A nanobody against a bacterial DUF427 protein

An arginine projects from a short helix on our target, a bacterial DUF427 domain-containing protein, offering both a positive charge and a long, partly greasy side chain. Nearby lie two phenylalanines on strands and an exposed loop. All structures and outcomes here are computed, with effects on binding estimated from modelled interfaces rather than measured.

The target sequence is: MPRAIWNGRVIAESDDTVVVEGNHYFPRDAVRSEYLRASEKHTICVWKGRASYFSLQAEDERAEDAAWFYPKPFRPAARIGGRVAFGSGITIGE

The starting nanobody, our first reference, is: QVQLVESGGGLVQVGGSLRLSCVVSGSFSSIYILGWYRQAPGKRREMVADILGDDYIYYAGSVKGRFTISRDNAKKTSYLQMNNVKPEDTGVYYCRLASRYDYWGQGTQVTVSS

Predicted starting complex, target first:
Amino acid sequence: MPRAIWNGRVIAESDDTVVVEGNHYFPRDAVRSEYLRASEKHTICVWKGRASYFSLQAEDERAEDAAWFYPKPFRPAARIGGRVAFGSGITIGE
Amino acid sequence: QVQLVESGGGLVQVGGSLRLSCVVSGSFSSIYILGWYRQAPGKRREMVADILGDDYIYYAGSVKGRFTISRDNAKKTSYLQMNNVKPEDTGVYYCRLASRYDYWGQGTQVTVSS
Repeated sequence: MPRAIWNGRVIAESDDTVVVEGNHYFPRDAVRSEYLRASEKHTICVWKGRASYFSLQAEDERAEDAAWFYPKPFRPAARIGGRVAFGSGITIGE
Repeated sequence: QVQLVESGGGLVQVGGSLRLSCVVSGSFSSIYILGWYRQAPGKRREMVADILGDDYIYYAGSVKGRFTISRDNAKKTSYLQMNNVKPEDTGVYYCRLASRYDYWGQGTQVTVSS
């Protein structure tokens, strides 16, 4: 079962991930929301669409813009719509 | 500094409706996640619904189509409209505001009776 691990914390866990370009996209309700914080960051991918971001926070530890999702992906990326992926500093374990 | 107070909980019959309110007070960033969570005894607190940034809204699969989250920025209030309630919706419902910091209310009990 894929798990996203950040600073020794399991922040997401699901058997229902989608892997795109080496990134595991977790269902939103598999992500432990207590670690998520709002971000204004957005990026544009020509085939996936516009990504929105979360920062991660636990006590004194923070990772700026370390998670992203595509709320309205373009059709080729429809399967990752609303799912959350994690960047560097987050380990995917089994 | 930020405080959240839930209200509107109580007893509701299966198939009925209930509206929860959460009044937010204090100073916080204009950028935040606003959401509702619930917890049944002995279980982990689970997400029910979130409003993100530009009104992107996520619902847990178990409530999608039955519950609606909304907000009134002028009143600094979040709402959770619960329709067609089921016994499994019983629990303590918490309002959450997450900006740089994470704020939670004290919770309001919802009990679904047959």

Numbering runs sequentially along each chain, without an antibody scheme. Changes are always in the nanobody, and each mutant is compared with the reference, the best design so far.

We begin with methionine in place of Ile33 in CDR1 and valine in place of Ser99 in CDR3, a pair predicted to be tolerated, with no real gain. Methionine covers the same target residues as isoleucine, Leu36, Arg37, Ala38 and Phe54, while valine, like serine, only grazes the target. The reference stays.

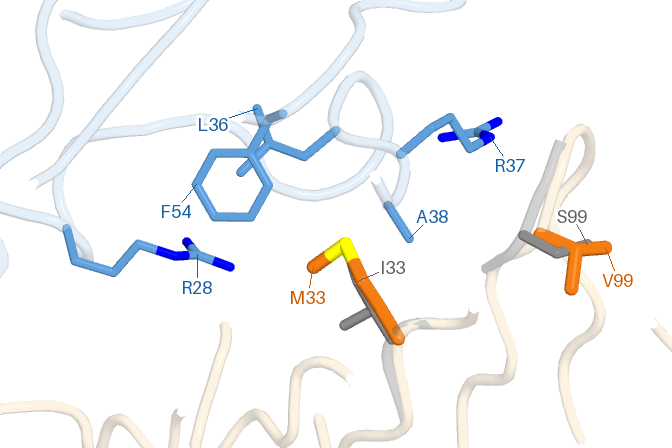
Methionine in place of Ile33 and valine in place of Ser99 near target Leu36, Arg37, Ala38 and Phe54, with old side chains gray, new ones orange and the target blue. Here and below, any dashes link polar atoms that lie close in one sampled model; only those that persist from model to model count as bonds in the text.

Phenylalanine in place of Tyr58, glycine in place of Ser99 and tryptophan in place of Asp102 rank lower, and the mutant cannot be placed reliably. In the reference, CDR2's Tyr58 rests against target Arg28, Phe69 and Gly82, and CDR3's Asp102 pairs with target Arg37. Losing that salt bridge may be the cost.

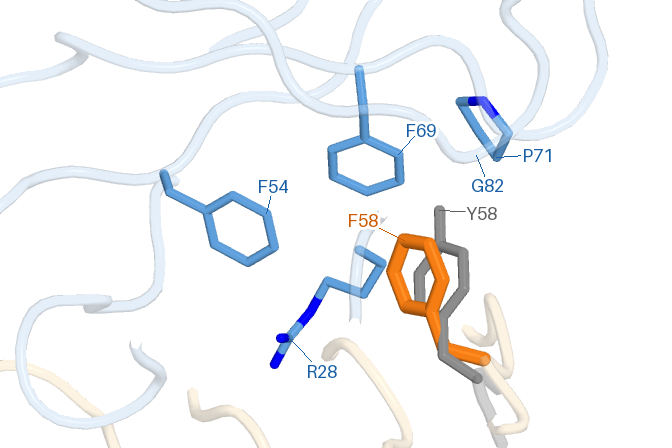
Phenylalanine in place of Tyr58, with target Arg28, Phe54, Phe69 and Gly82.

Valine in place of Ile31, with threonine in place of Ser99, ranks higher. In CDR1, valine keeps isoleucine's contacts with target Ala38 and Glu40 and adds Ser39. Thr99 makes a backbone-to-backbone hydrogen bond with Ala38, suggesting a closer fit along this loop. Tyr58 also gains a hydrogen bond to the target's Gly82 backbone. Both changes enter the reference.

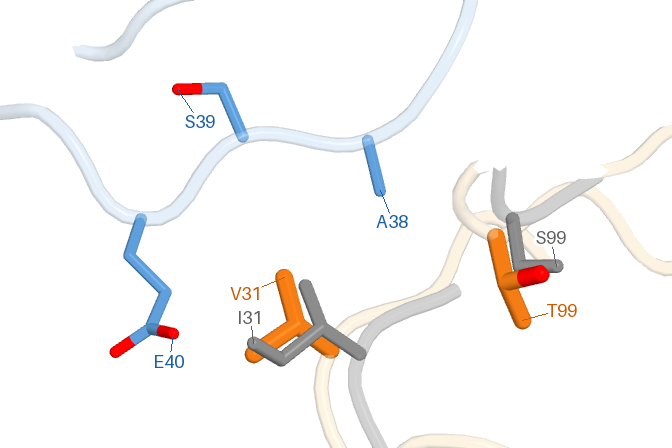
Valine in place of Ile31 and threonine in place of Ser99, beside target Ala38, Ser39 and Glu40.

Lysine in place of Val31 and methionine in place of Tyr58 are predicted to diminish binding. Lysine keeps only target Glu40, without a salt bridge. Methionine still meets target Arg28 but loses Phe69 and Gly82, hydrogen bond included. Either loss could matter.

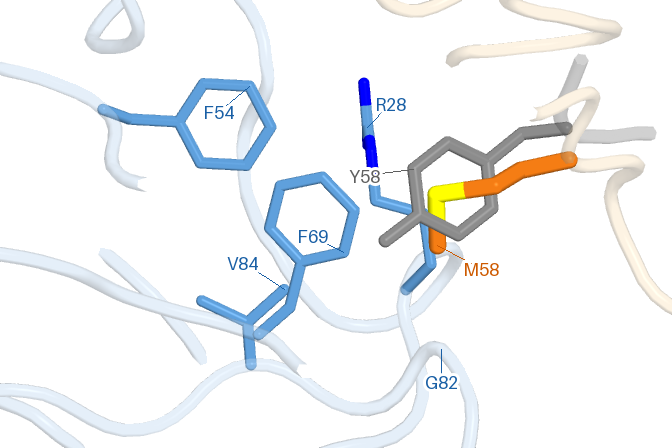
Methionine in place of Tyr58, with target Arg28, Phe69 and Gly82.

Next comes tryptophan in place of both Asp50 and Arg100, which ranks far lower and yields no dependable complex. Asp50 in CDR2 normally forms a salt bridge with target Arg28, and Arg100 in CDR3 forms one with target Glu64. Bulky, neutral rings can supply neither.

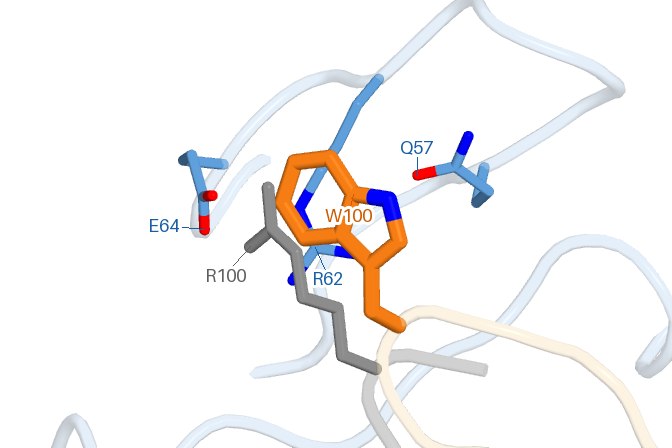
Tryptophan in place of Arg100, near target Arg62 and Glu64.

Threonine in place of Ile33, tryptophan in place of Tyr58 and arginine in place of Tyr101 are predicted to boost binding greatly. Trp58 lies against target Arg28 and Phe69, retains the Gly82 hydrogen bond and reaches Phe54; its broad ring plausibly suits this arginine and aromatic patch. Thr33 largely withdraws from the target, perhaps making room, while CDR3's position 101 merely brushes target Arg37 before and after. The framework's Tyr37 gains a hydrogen bond to Arg28. This becomes the reference.

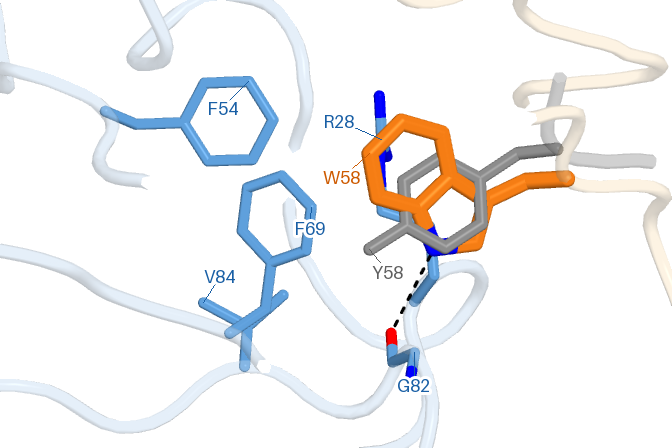
Tryptophan in place of Tyr58, among target Arg28, Phe54, Phe69 and Gly82.

With isoleucine in place of Thr33 and tyrosine in place of Trp58, the design ranks much lower. Isoleucine regains its old contacts, but position 58 no longer reaches target Phe54, and Tyr37 loses its bond to target Arg28. Since Arg101 remains, the earlier gain appears to come from position 33, position 58 or both.

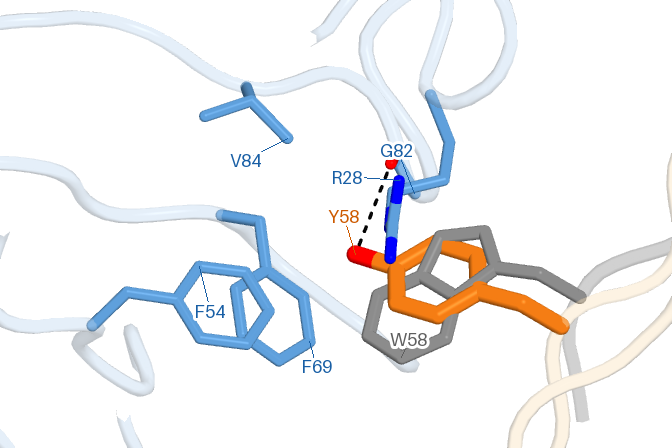
Tyrosine in place of Trp58, among target Arg28, Phe54, Phe69 and Gly82.

Asparagine in place of Trp58 and aspartate in place of Arg101 are predicted to be very damaging. Asparagine touches only target Arg28, giving up both phenylalanines and Gly82. Position 101 stays marginal, so the missing ring is the likelier cause.

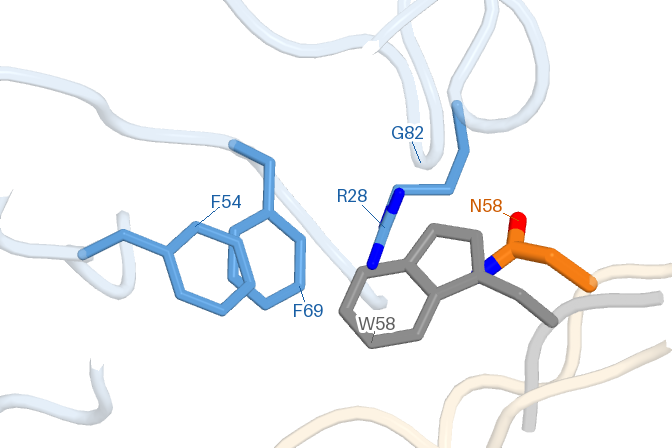
Asparagine in place of Trp58, with target Arg28, Phe54, Phe69 and Gly82.

Now take proline in place of Arg96, leucine in place of Thr99 and lysine in place of Asp102, all in CDR3. This mutant ranks far lower, with no trustworthy placement. Proline cannot reproduce Arg96's hydrogen bonds to the target backbone at Ser33 and Leu36, and lysine brings a like charge to target Arg37. Leucine might also disturb the bond to target Ala38.

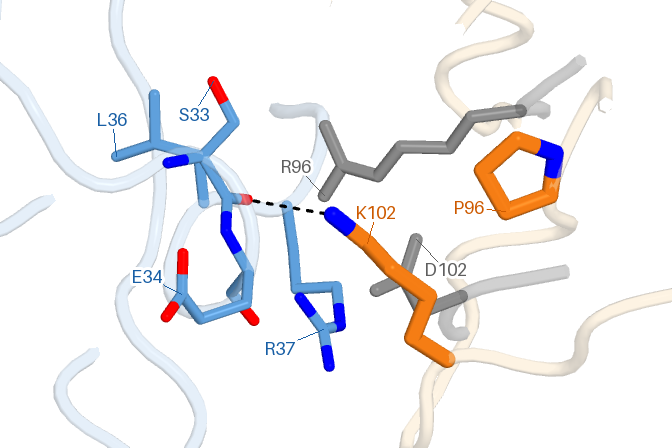
Proline in place of Arg96 and lysine in place of Asp102, near target Ser33, Leu36 and Arg37.

Aspartate in place of Gly53 in CDR2, with tyrosine in place of Arg101, is predicted to be advantageous. Position 53 makes no lasting contact either way, and position 101 still only skims target Arg37, so direct contacts explain little. Elsewhere, Val31 regains target Ala38 and Arg100 meets target Arg62 again. A less positive nanobody may suit this arginine-rich surface. We carry both changes forward.

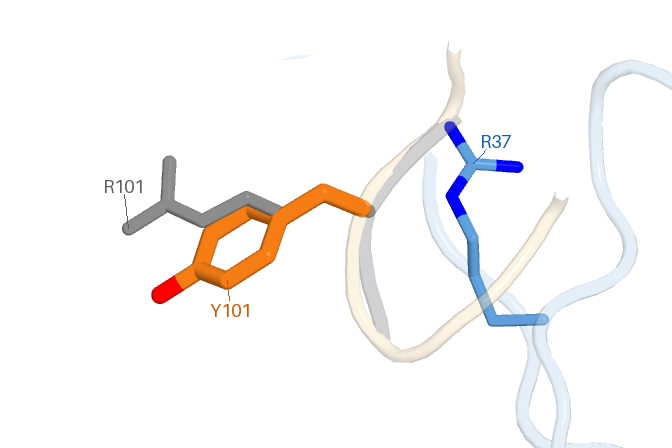
Tyrosine in place of Arg101, beside target Arg37.

Glutamate in place of Asp50, with isoleucine in place of both Trp58 and Thr99, ranks much lower, and the binding geometry becomes uncertain. Glutamate keeps the charge, but its extra length may misalign the salt bridge to target Arg28. Isoleucine offers neither Trp58's ring nor Thr99's hydroxyl, so the blame cannot be assigned.

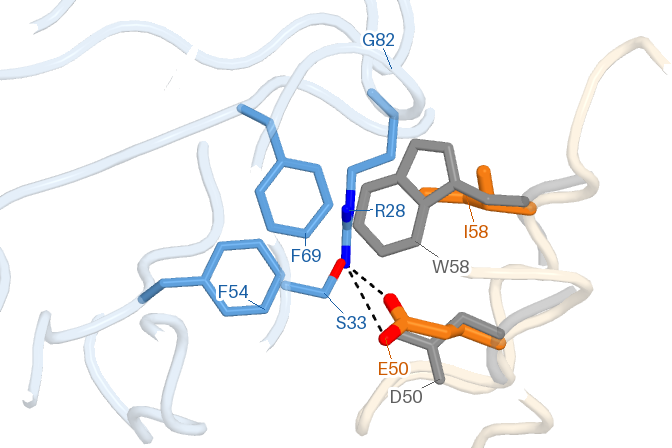
Isoleucine in place of Trp58 and glutamate in place of Asp50, near target Arg28, Phe54 and Phe69.

Arginine in place of Trp58, valine in place of Ala98 and tyrosine in place of Arg100 are predicted to diminish binding sharply. No reliable complex emerges. Arg58 would put positive charge beside target Arg28, and Tyr100 forfeits the salt bridge to target Glu64. Ala98 is only in glancing contact in the reference, leaving valine's effect unclear.

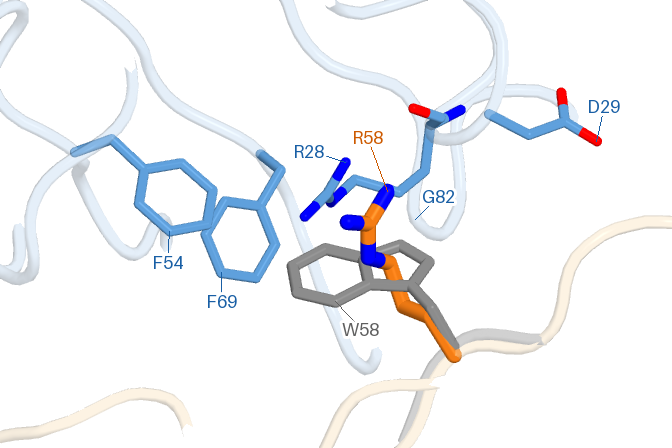
Arginine in place of Trp58, laid onto the reference pose near target Arg28, Phe54 and Phe69.

Isoleucine in place of Leu34, together with serine in place of Trp58, ranks far lower. Position 34 has no consistent target contact with either side chain. Serine retains only target Arg28, and although the nanobody's Leu52 now meets target Phe54, that apparently cannot make up for the ring.

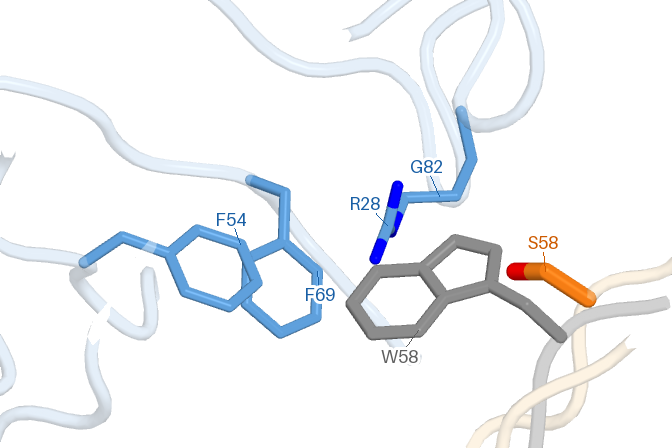
Serine in place of Trp58, with target Arg28, Phe54, Phe69 and Gly82.

Valine in place of Trp58 and glutamine in place of Arg96 are predicted to be highly damaging. Valine is hydrophobic, yet it too keeps only target Arg28. Glutamine loses Arg96's hydrogen bonds to the target backbone. New ones from Asp53 to target His42 and Ser52 do not appear to compensate.

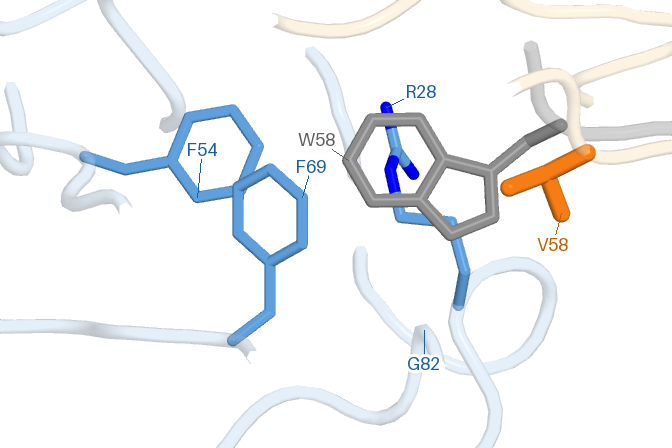
Valine in place of Trp58, with target Arg28, Phe54, Phe69 and Gly82.

A mutant with lysine in place of Tyr56, phenylalanine in place of Arg100 and histidine in place of Tyr101 ranks much lower, its position on the target unresolved. It gives up the CDR2 ring that rests on target Phe69 and Pro71, along with the charge that pairs with target Glu64. Either probably matters more than peripheral position 101.

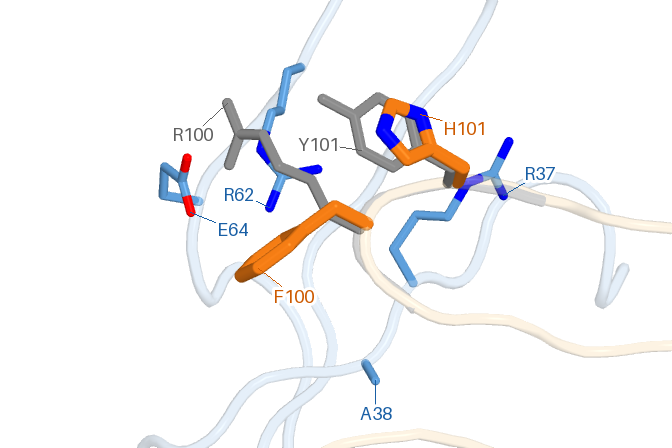
Phenylalanine in place of Arg100 and histidine in place of Tyr101, laid onto the reference pose near target Arg37, Arg62 and Glu64.

Leucine in place of both Val31 and Tyr56, with glutamate in place of Thr99, is predicted to diminish binding greatly. Leu31 loses target Ser39, and Leu56 keeps target Phe69 but trades Pro71 for Arg28. Glu99 swaps the backbone bond with target Ala38 for one to Arg37. The nanobody's Tyr37 and Met47 both lose Arg28, suggesting a wider shift.

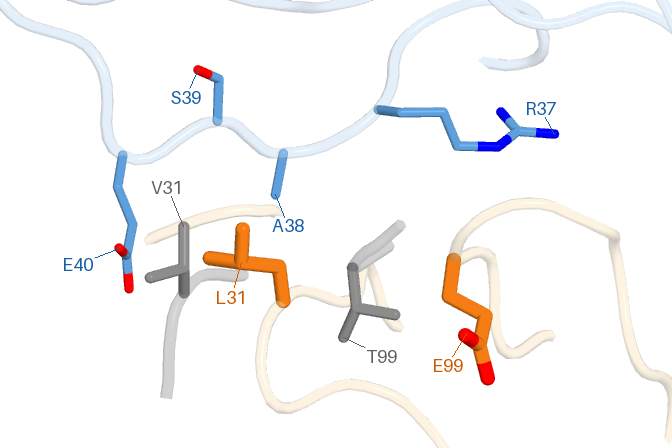
Leucine in place of Val31 and glutamate in place of Thr99, along target Arg37, Ala38, Ser39 and Glu40.

The best design is therefore the reference carrying Val31, Thr33, Asp53, Trp58 and Thr99. It ranks far higher than the start, and its interface is predicted with confidence.

Its sequence is: QVQLVESGGGLVQVGGSLRLSCVVSGSFSSVYTLGWYRQAPGKRREMVADILDDDYIWYAGSVKGRFTISRDNAKKTSYLQMNNVKPEDTGVYYCRLATRYDYWGQGTQVTVSS

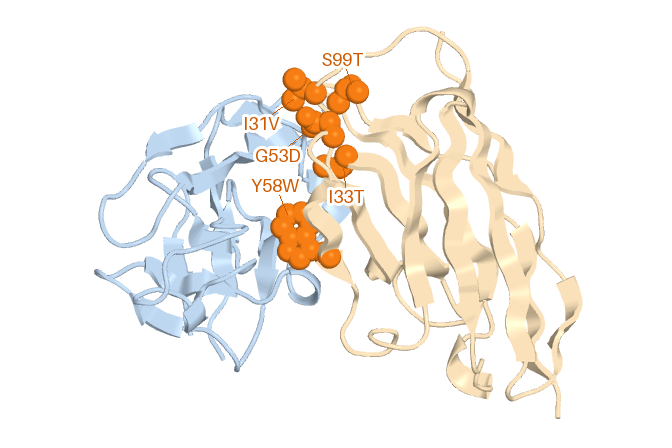
The final complex, with the target pale blue, the nanobody pale orange and side chains that differ from the start as orange spheres.

So what does this target want? The predictions favor surrounding its Arg28 with a short acid at nanobody position 50, a hydrogen bond from Tyr37 and tryptophan at 58, which also spans the target's phenylalanines. They favor threonine at 33 alongside that tryptophan, tyrosine at 56, and compact Val31 and Thr99 along the target's Ala38 loop. In CDR3, they favor Arg96 for the target backbone, Arg100 for target Glu64 and Asp102 for target Arg37. Because the changes come in groups, individual contributions remain inferences, but the predictions argue against smaller or charged residues at 58, long side chains at 31 and 99, and aromatic rings replacing the salt bridges.